The binder covered a largely acidic surface of a pyridoxamine 5'-phosphate oxidase family protein from Micrococcaceae, formed by the N-terminal segment and its helix, a stretch of β-strand, and a second helix from later in the chain.

Target sequence: MSVEITDHMAKVLDEQLAFIATSSSDGAPNIGPKGSIGVLDDTALIYDETTGGQTLDNIQEGSQIVIAVVDRQWKNGYRFTGRAEILDAGDIFDQRVAARKARGKTPQICSVLIHLDDISTFRPV

Starting nanobody: EVQLVESGGGLVQAGESLRLSCAASGSTLNIYRMGWYRQPPGKQREGVAAIKSSGKTYYAESVKGRFAISKANAKNTVYLQMNSLRPEDTAVYYCKVTQAGINYWGQGTQVTVSS

Numbering runs sequentially along each chain and follows no antibody scheme. At the start, CDR1 reached from target V39–D42 to the helix bearing Q95, CDR2 faced target E4 and D42, and CDR3 met target D14 and I92–A99. All structures and outcomes here came from computational prediction, not measurement, and real binding may differ. Each variant was built on, and compared with, the best design so far, called the baseline.

## Variant 1: N30F

In CDR1, N30 lay against target Q95 and hydrogen-bonded to it. Replacement with phenylalanine was computed to be unfavorable. The ring settled on target D91 and I92, while binder Q99 and A100 lost their packing with Q95. The new nonpolar contact apparently could not repay the losses around that glutamine.

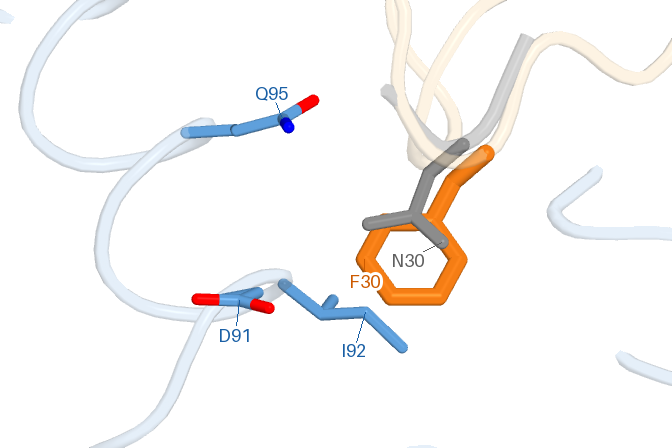
N30F beside target D91, I92 and Q95, with the old side chain gray, the new one orange and target residues blue. Dashes in these pictures mark polar contacts in a single prediction; the text follows the consensus of the predictions, so the two can differ.

## Variant 2: Y32W

Y32 of CDR1 rested along target V39–D42, hydrogen-bonding to the side chain and backbone of D42. Tryptophan came out ahead in the prediction and entered the baseline. It kept a hydrogen bond to D42 and extended the packing to target I5 and A10, while binder K52 gained a bond to the I5 backbone. The larger ring probably filled the space between strand and helix more completely.

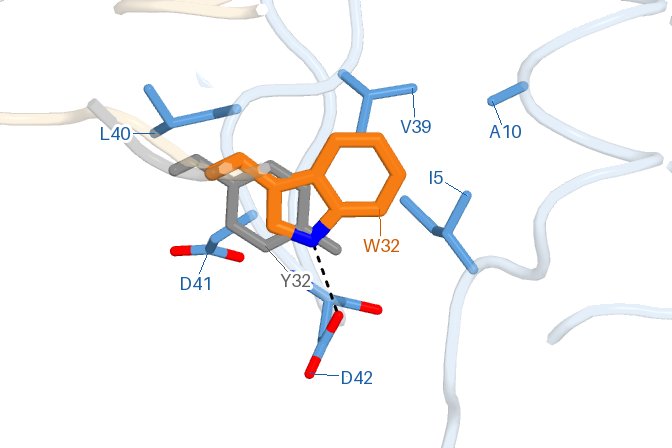
Y32W among target I5, A10 and V39–D42.

## Variant 3: W32M

Methionine replaced the tryptophan that spanned target I5, A10 and V39–D42. This was predicted to be severely damaging. Only packing against D41 survived, suggesting that a slim, flexible chain could supply neither the indole's broad face nor its hydrogen bond donor.

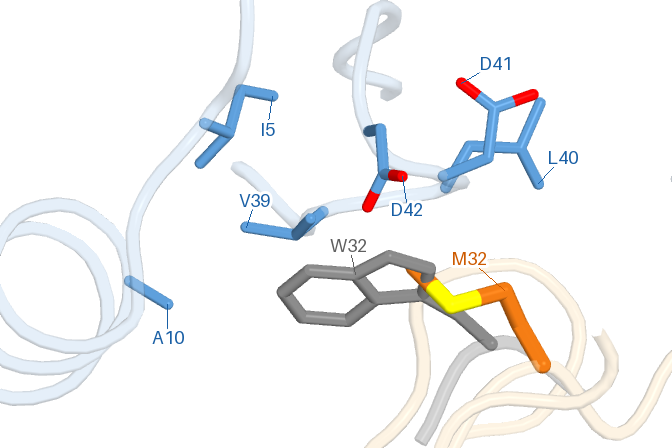
W32M with target I5, A10 and V39–D42.

## Variant 4: G101W

G101 in CDR3 made only glancing contact with target G38, V39, L40, I46 and R96. With tryptophan there, the design came out far behind, and the prediction could not place the binder reliably. Glycine probably allowed a close approach that left no room for a bulky ring.

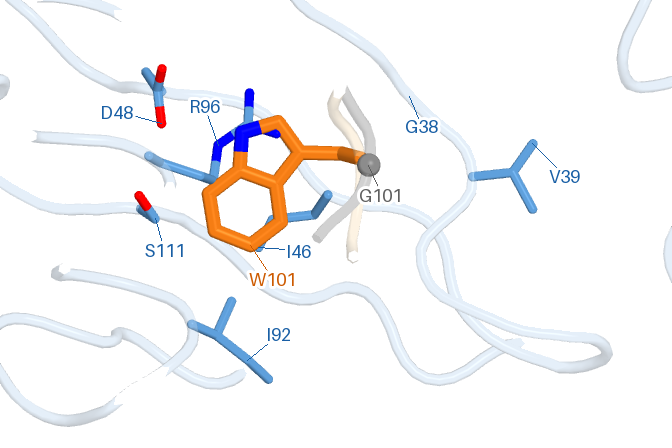
G101W, superimposed on the baseline complex, near target G38, V39, I46, I92 and R96.

## Variant 5: K52R

K52 of CDR2 formed salt bridges with target E4 and D42 and a hydrogen bond to the I5 backbone. Arginine was predicted to be advantageous and was carried forward. It preserved those polar links and added a salt bridge to target D7. Its wide guanidinium group, which donates hydrogen bonds in several directions, seemed well suited to this cluster of carboxylates.

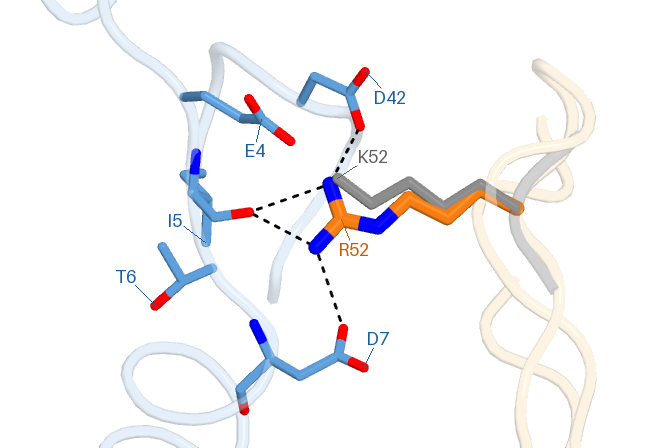
K52R amid target E4, I5, T6, D7 and D42.

## Variant 6: L29H

The side chain of CDR1 residue L29 leaned on target D91, and its backbone hydrogen-bonded to Q95. Histidine was computed to be neutral, so leucine stayed. The D91 contact disappeared while the backbone bond held, suggesting that the main chain mattered more here.

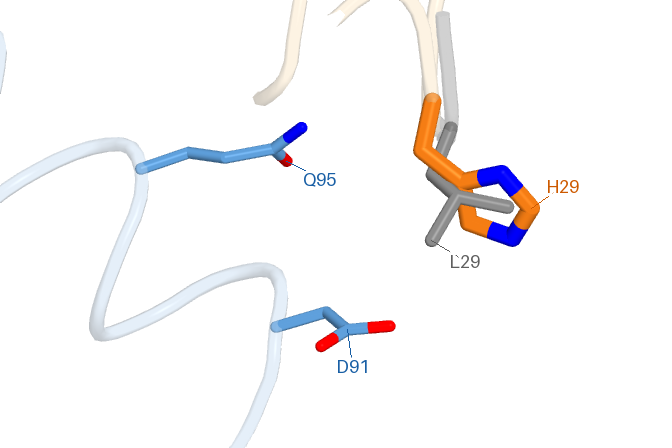
L29H next to target D91 and Q95.

## Variant 7: K56R

K56 in CDR2 made a salt bridge with target E4. Arginine came out level in the prediction and was not adopted. It formed the same bridge and found no further partner, which probably explains the lack of change.

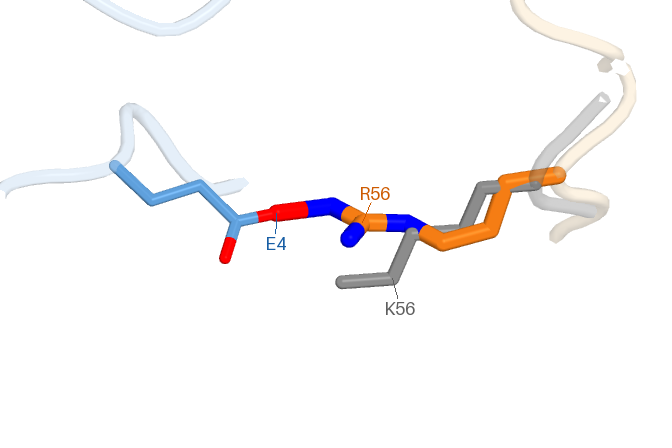
K56R with target E4.

## Variant 8: N103M

N103 of CDR3 hydrogen-bonded to target D14. The prediction put the methionine variant behind the baseline. Methionine still touched D14 but could not donate a hydrogen bond, and a nonpolar chain was probably a poor neighbor for the carboxylate.

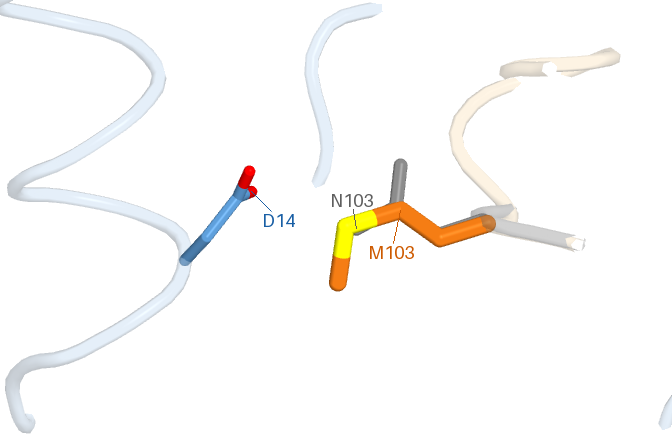
N103M beside target D14.

## Variant 9: Y104R

At the end of CDR3, Y104 only grazed target Q95 and A99. Arginine was predicted to be tolerated, without displacing the baseline. It found no lasting partner, and binder Q99 lost its contact with Q95. The position seemed too peripheral for the added charge to help.

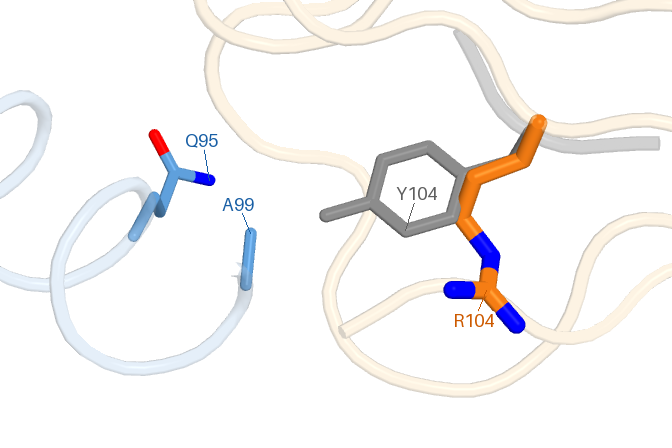
Y104R near target Q95 and A99.

## Variant 10: W32H

In the current baseline, binder W32 covered target A10 and V39–D41 and hydrogen-bonded to D42. Histidine was computed to be unfavorable. It retained a bond to D42 and lay along L40–D42, but reached neither A10 nor V39. The smaller ring apparently did the polar part of the job, which methionine could not, while leaving nonpolar surface uncovered.

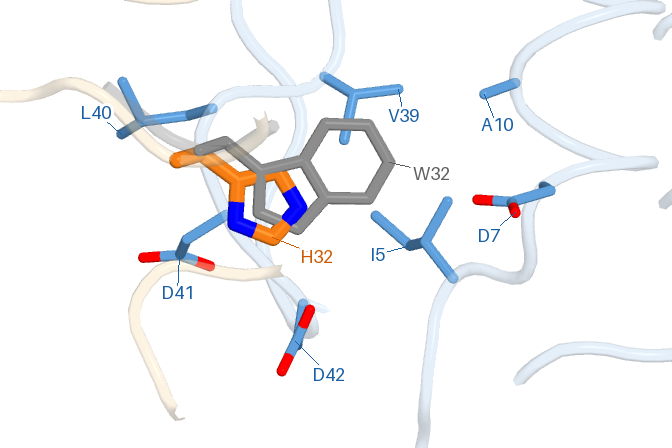
W32H among target I5, D7, A10 and V39–D42.

## Variant 11: W32H+Q99L+Y104W

Here histidine replaced binder W32 on the target strand, alongside CDR3 replacements at Q99, which rested on target Q95, and Y104, which skimmed Q95 and A99. The combination was predicted to be strongly damaging. H32 made no hydrogen bond to D42, L99 still met Q95, and W104 only brushed it. Binder L29 and N30 also lost their hydrogen bonds to Q95. These polar losses may have compounded the cost of the smaller ring, though the separate effects of Q99L and Y104W were unresolved.

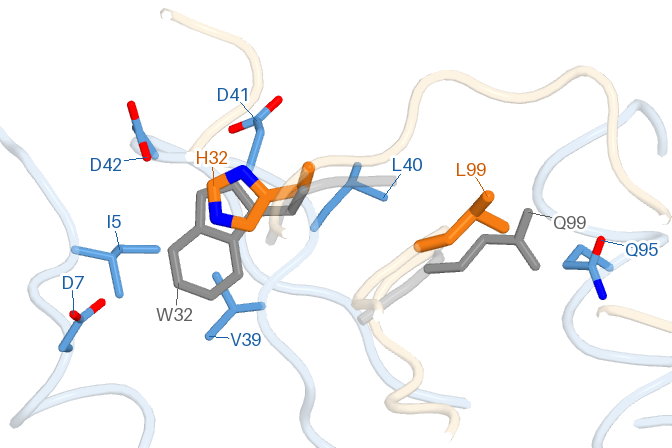
W32H and Q99L with target I5, D7, V39–D42 and Q95.

## Variant 12: K96R

Binder K96, at the base of CDR3, formed a salt bridge with target D14. Arginine made no appreciable difference in the prediction, and lysine remained. The bridge persisted, so either positive side chain seemed sufficient.

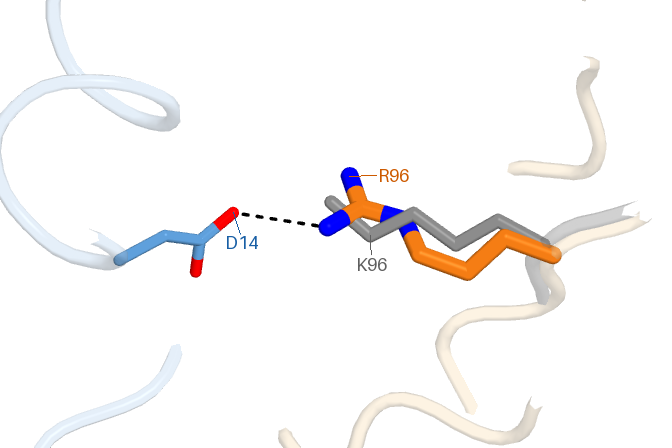
Binder K96R opposite target D14.

## Variant 13: A100Y

A100 in CDR3 sat against target Q95, with its backbone hydrogen-bonded to target R96. Tyrosine came out behind in the prediction. It kept both interactions and reached target I92, but binder N30 lost touch with I92, and both L29 and N30 lost their bonds to Q95. The ring probably crowded CDR1 away from the helix.

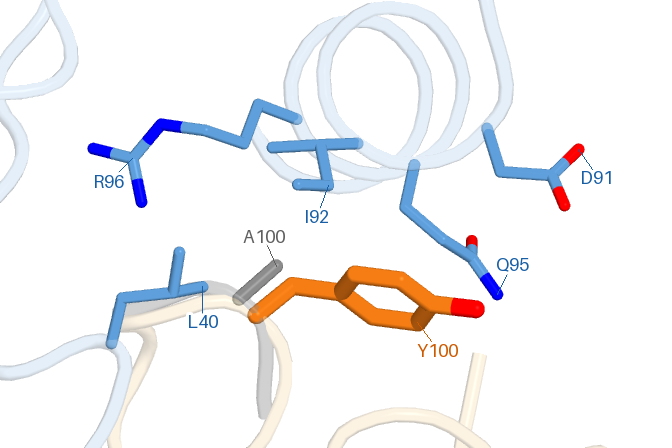
A100Y near target L40, D91, I92, Q95 and R96.

## Variant 14: L29V

Valine shortened binder L29, which touched target D91 and bonded to Q95 through its backbone. The replacement was predicted to be tolerated but brought no gain and was not kept. As with histidine, only the backbone bond remained, again implying that the D91 contact was dispensable.

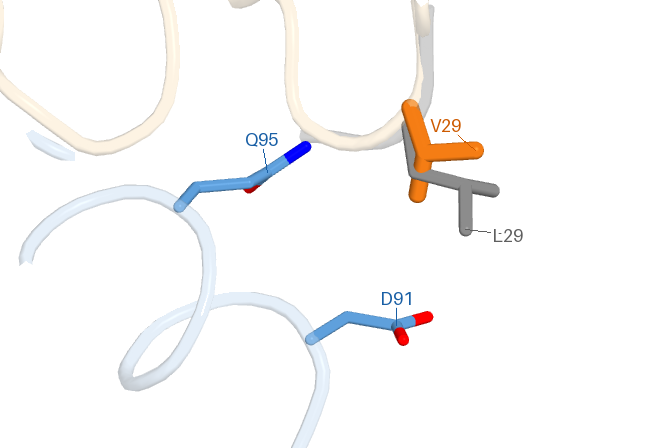
L29V beside target D91 and Q95.

## Variant 15: S27A

S27 of CDR1 lay just within reach of target Q95. Removing its hydroxyl was computed to be unfavorable. Alanine had no consistent target contact, and although binder L29 and I102 gained packing on the helix, the hydrogen bonds from L29 and N30 to Q95 were lost. Serine may have helped hold the loop in shape, since its own slight contact did not explain the result.

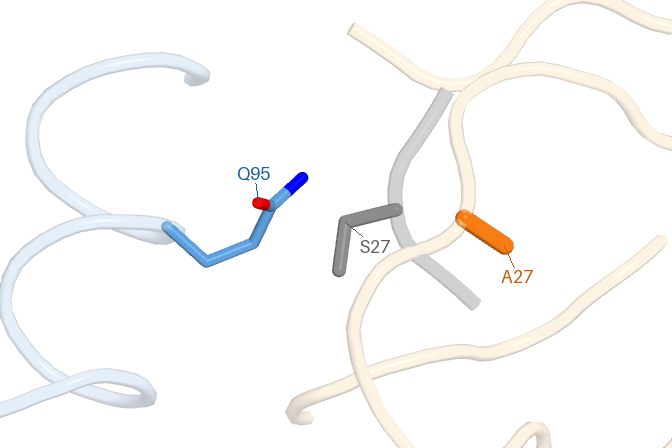
S27A near target Q95.

## Variant 16: S27D+L29K+K56S

In CDR1, S27 bordered target Q95 and L29 contacted D91 and Q95, while K56 in CDR2 paired with target E4. Together, the replacements were computed to be favorable and became the baseline. D27 lay against Q95 and hydrogen-bonded to it, K29 kept only the backbone bond, and S56 gave up the salt bridge. Binder N30 also lost contact with target I92. A carboxylate accepting a bond from the Q95 amide was a plausible source of the gain, but no variant isolated it.

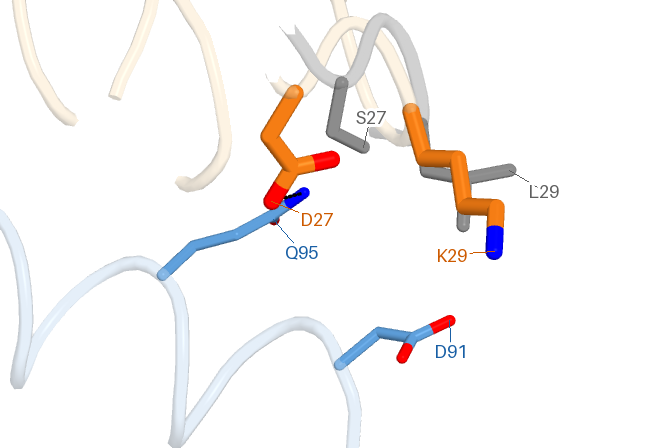
S27D and L29K with target D91 and Q95.

## Variant 17: K29Q

Binder K29 engaged target Q95 through its backbone alone. Glutamine came out even in the prediction, leaving lysine in place. The same bond formed, so the positive charge seemed to contribute little.

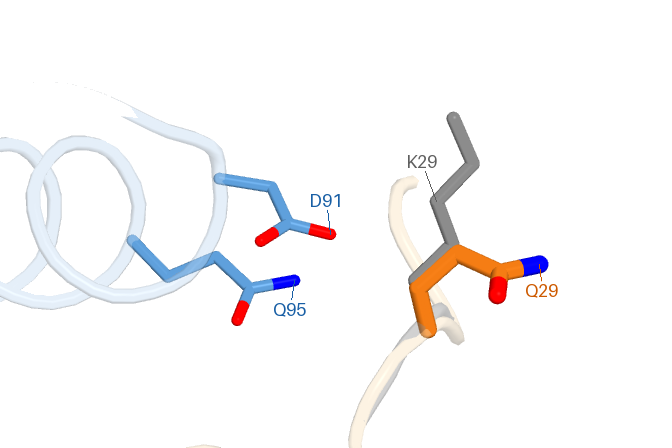
K29Q next to target D91 and Q95.

## Variant 18: K29H+N30L+G101M

Binder K29 and N30 both hydrogen-bonded to target Q95, and G101 now shared a main-chain hydrogen bond with target V39. Replacing them together was predicted to be highly damaging, and no trustworthy arrangement of the complex emerged. Histidine had been tolerated at position 29, so suspicion fell on the lost N30 amide and the bulk at 101, though their effects could not be separated.

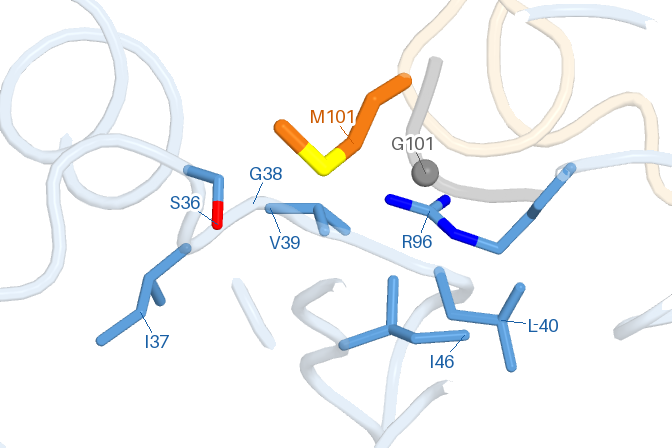
G101M among target S36–L40, I46 and R96.

## What the target wants from a binder

The best design was variant 16, carrying S27D+L29K+Y32W+K52R+K56S. It came out far ahead of the starting nanobody in the prediction, with a confidently modelled interface.

Final sequence: EVQLVESGGGLVQAGESLRLSCAASGDTKNIWRMGWYRQPPGKQREGVAAIRSSGSTYYAESVKGRFAISKANAKNTVYLQMNSLRPEDTAVYYCKVTQAGINYWGQGTQVTVSS

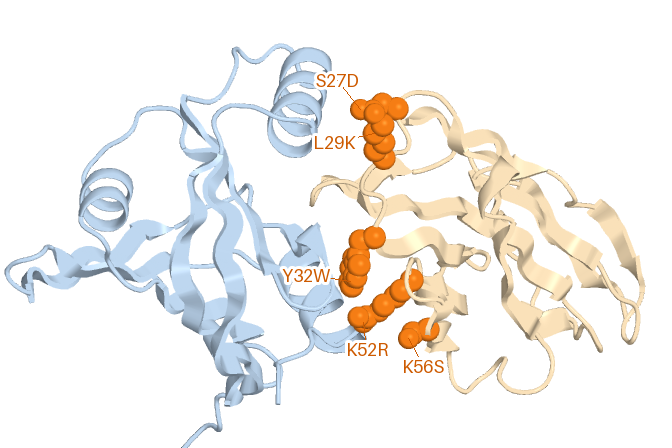
The final complex, with the target pale blue, the binder pale orange and side chains that differ from the start as orange spheres.

The predictions favored a large aromatic residue with a hydrogen bond donor at binder position 32, where tryptophan covered target A10 and V39–D41 and bonded to D42. Around it, the acidic surface suited well-placed positive and polar groups: binder R52 among target E4, D7 and D42, binder R33 at D7, and lysine or arginine at 96 together with N103 at target D14. On the other helix, the preferred designs surrounded target Q95 with hydrogen bonds from binder N30, the backbone of position 29 and, in the best design, D27.

CDR3 fared best with a compact tip, alanine at 100 and glycine at 101, whose backbones bonded to target R96 and V39. Binder positions 29, 56 and 104 allowed more freedom. The changes to avoid, according to the predictions, were a smaller side chain at 32, bulk at 100 or 101, and nonpolar replacements at 27, 30 or 103, where new packing did not make up for lost hydrogen bonds.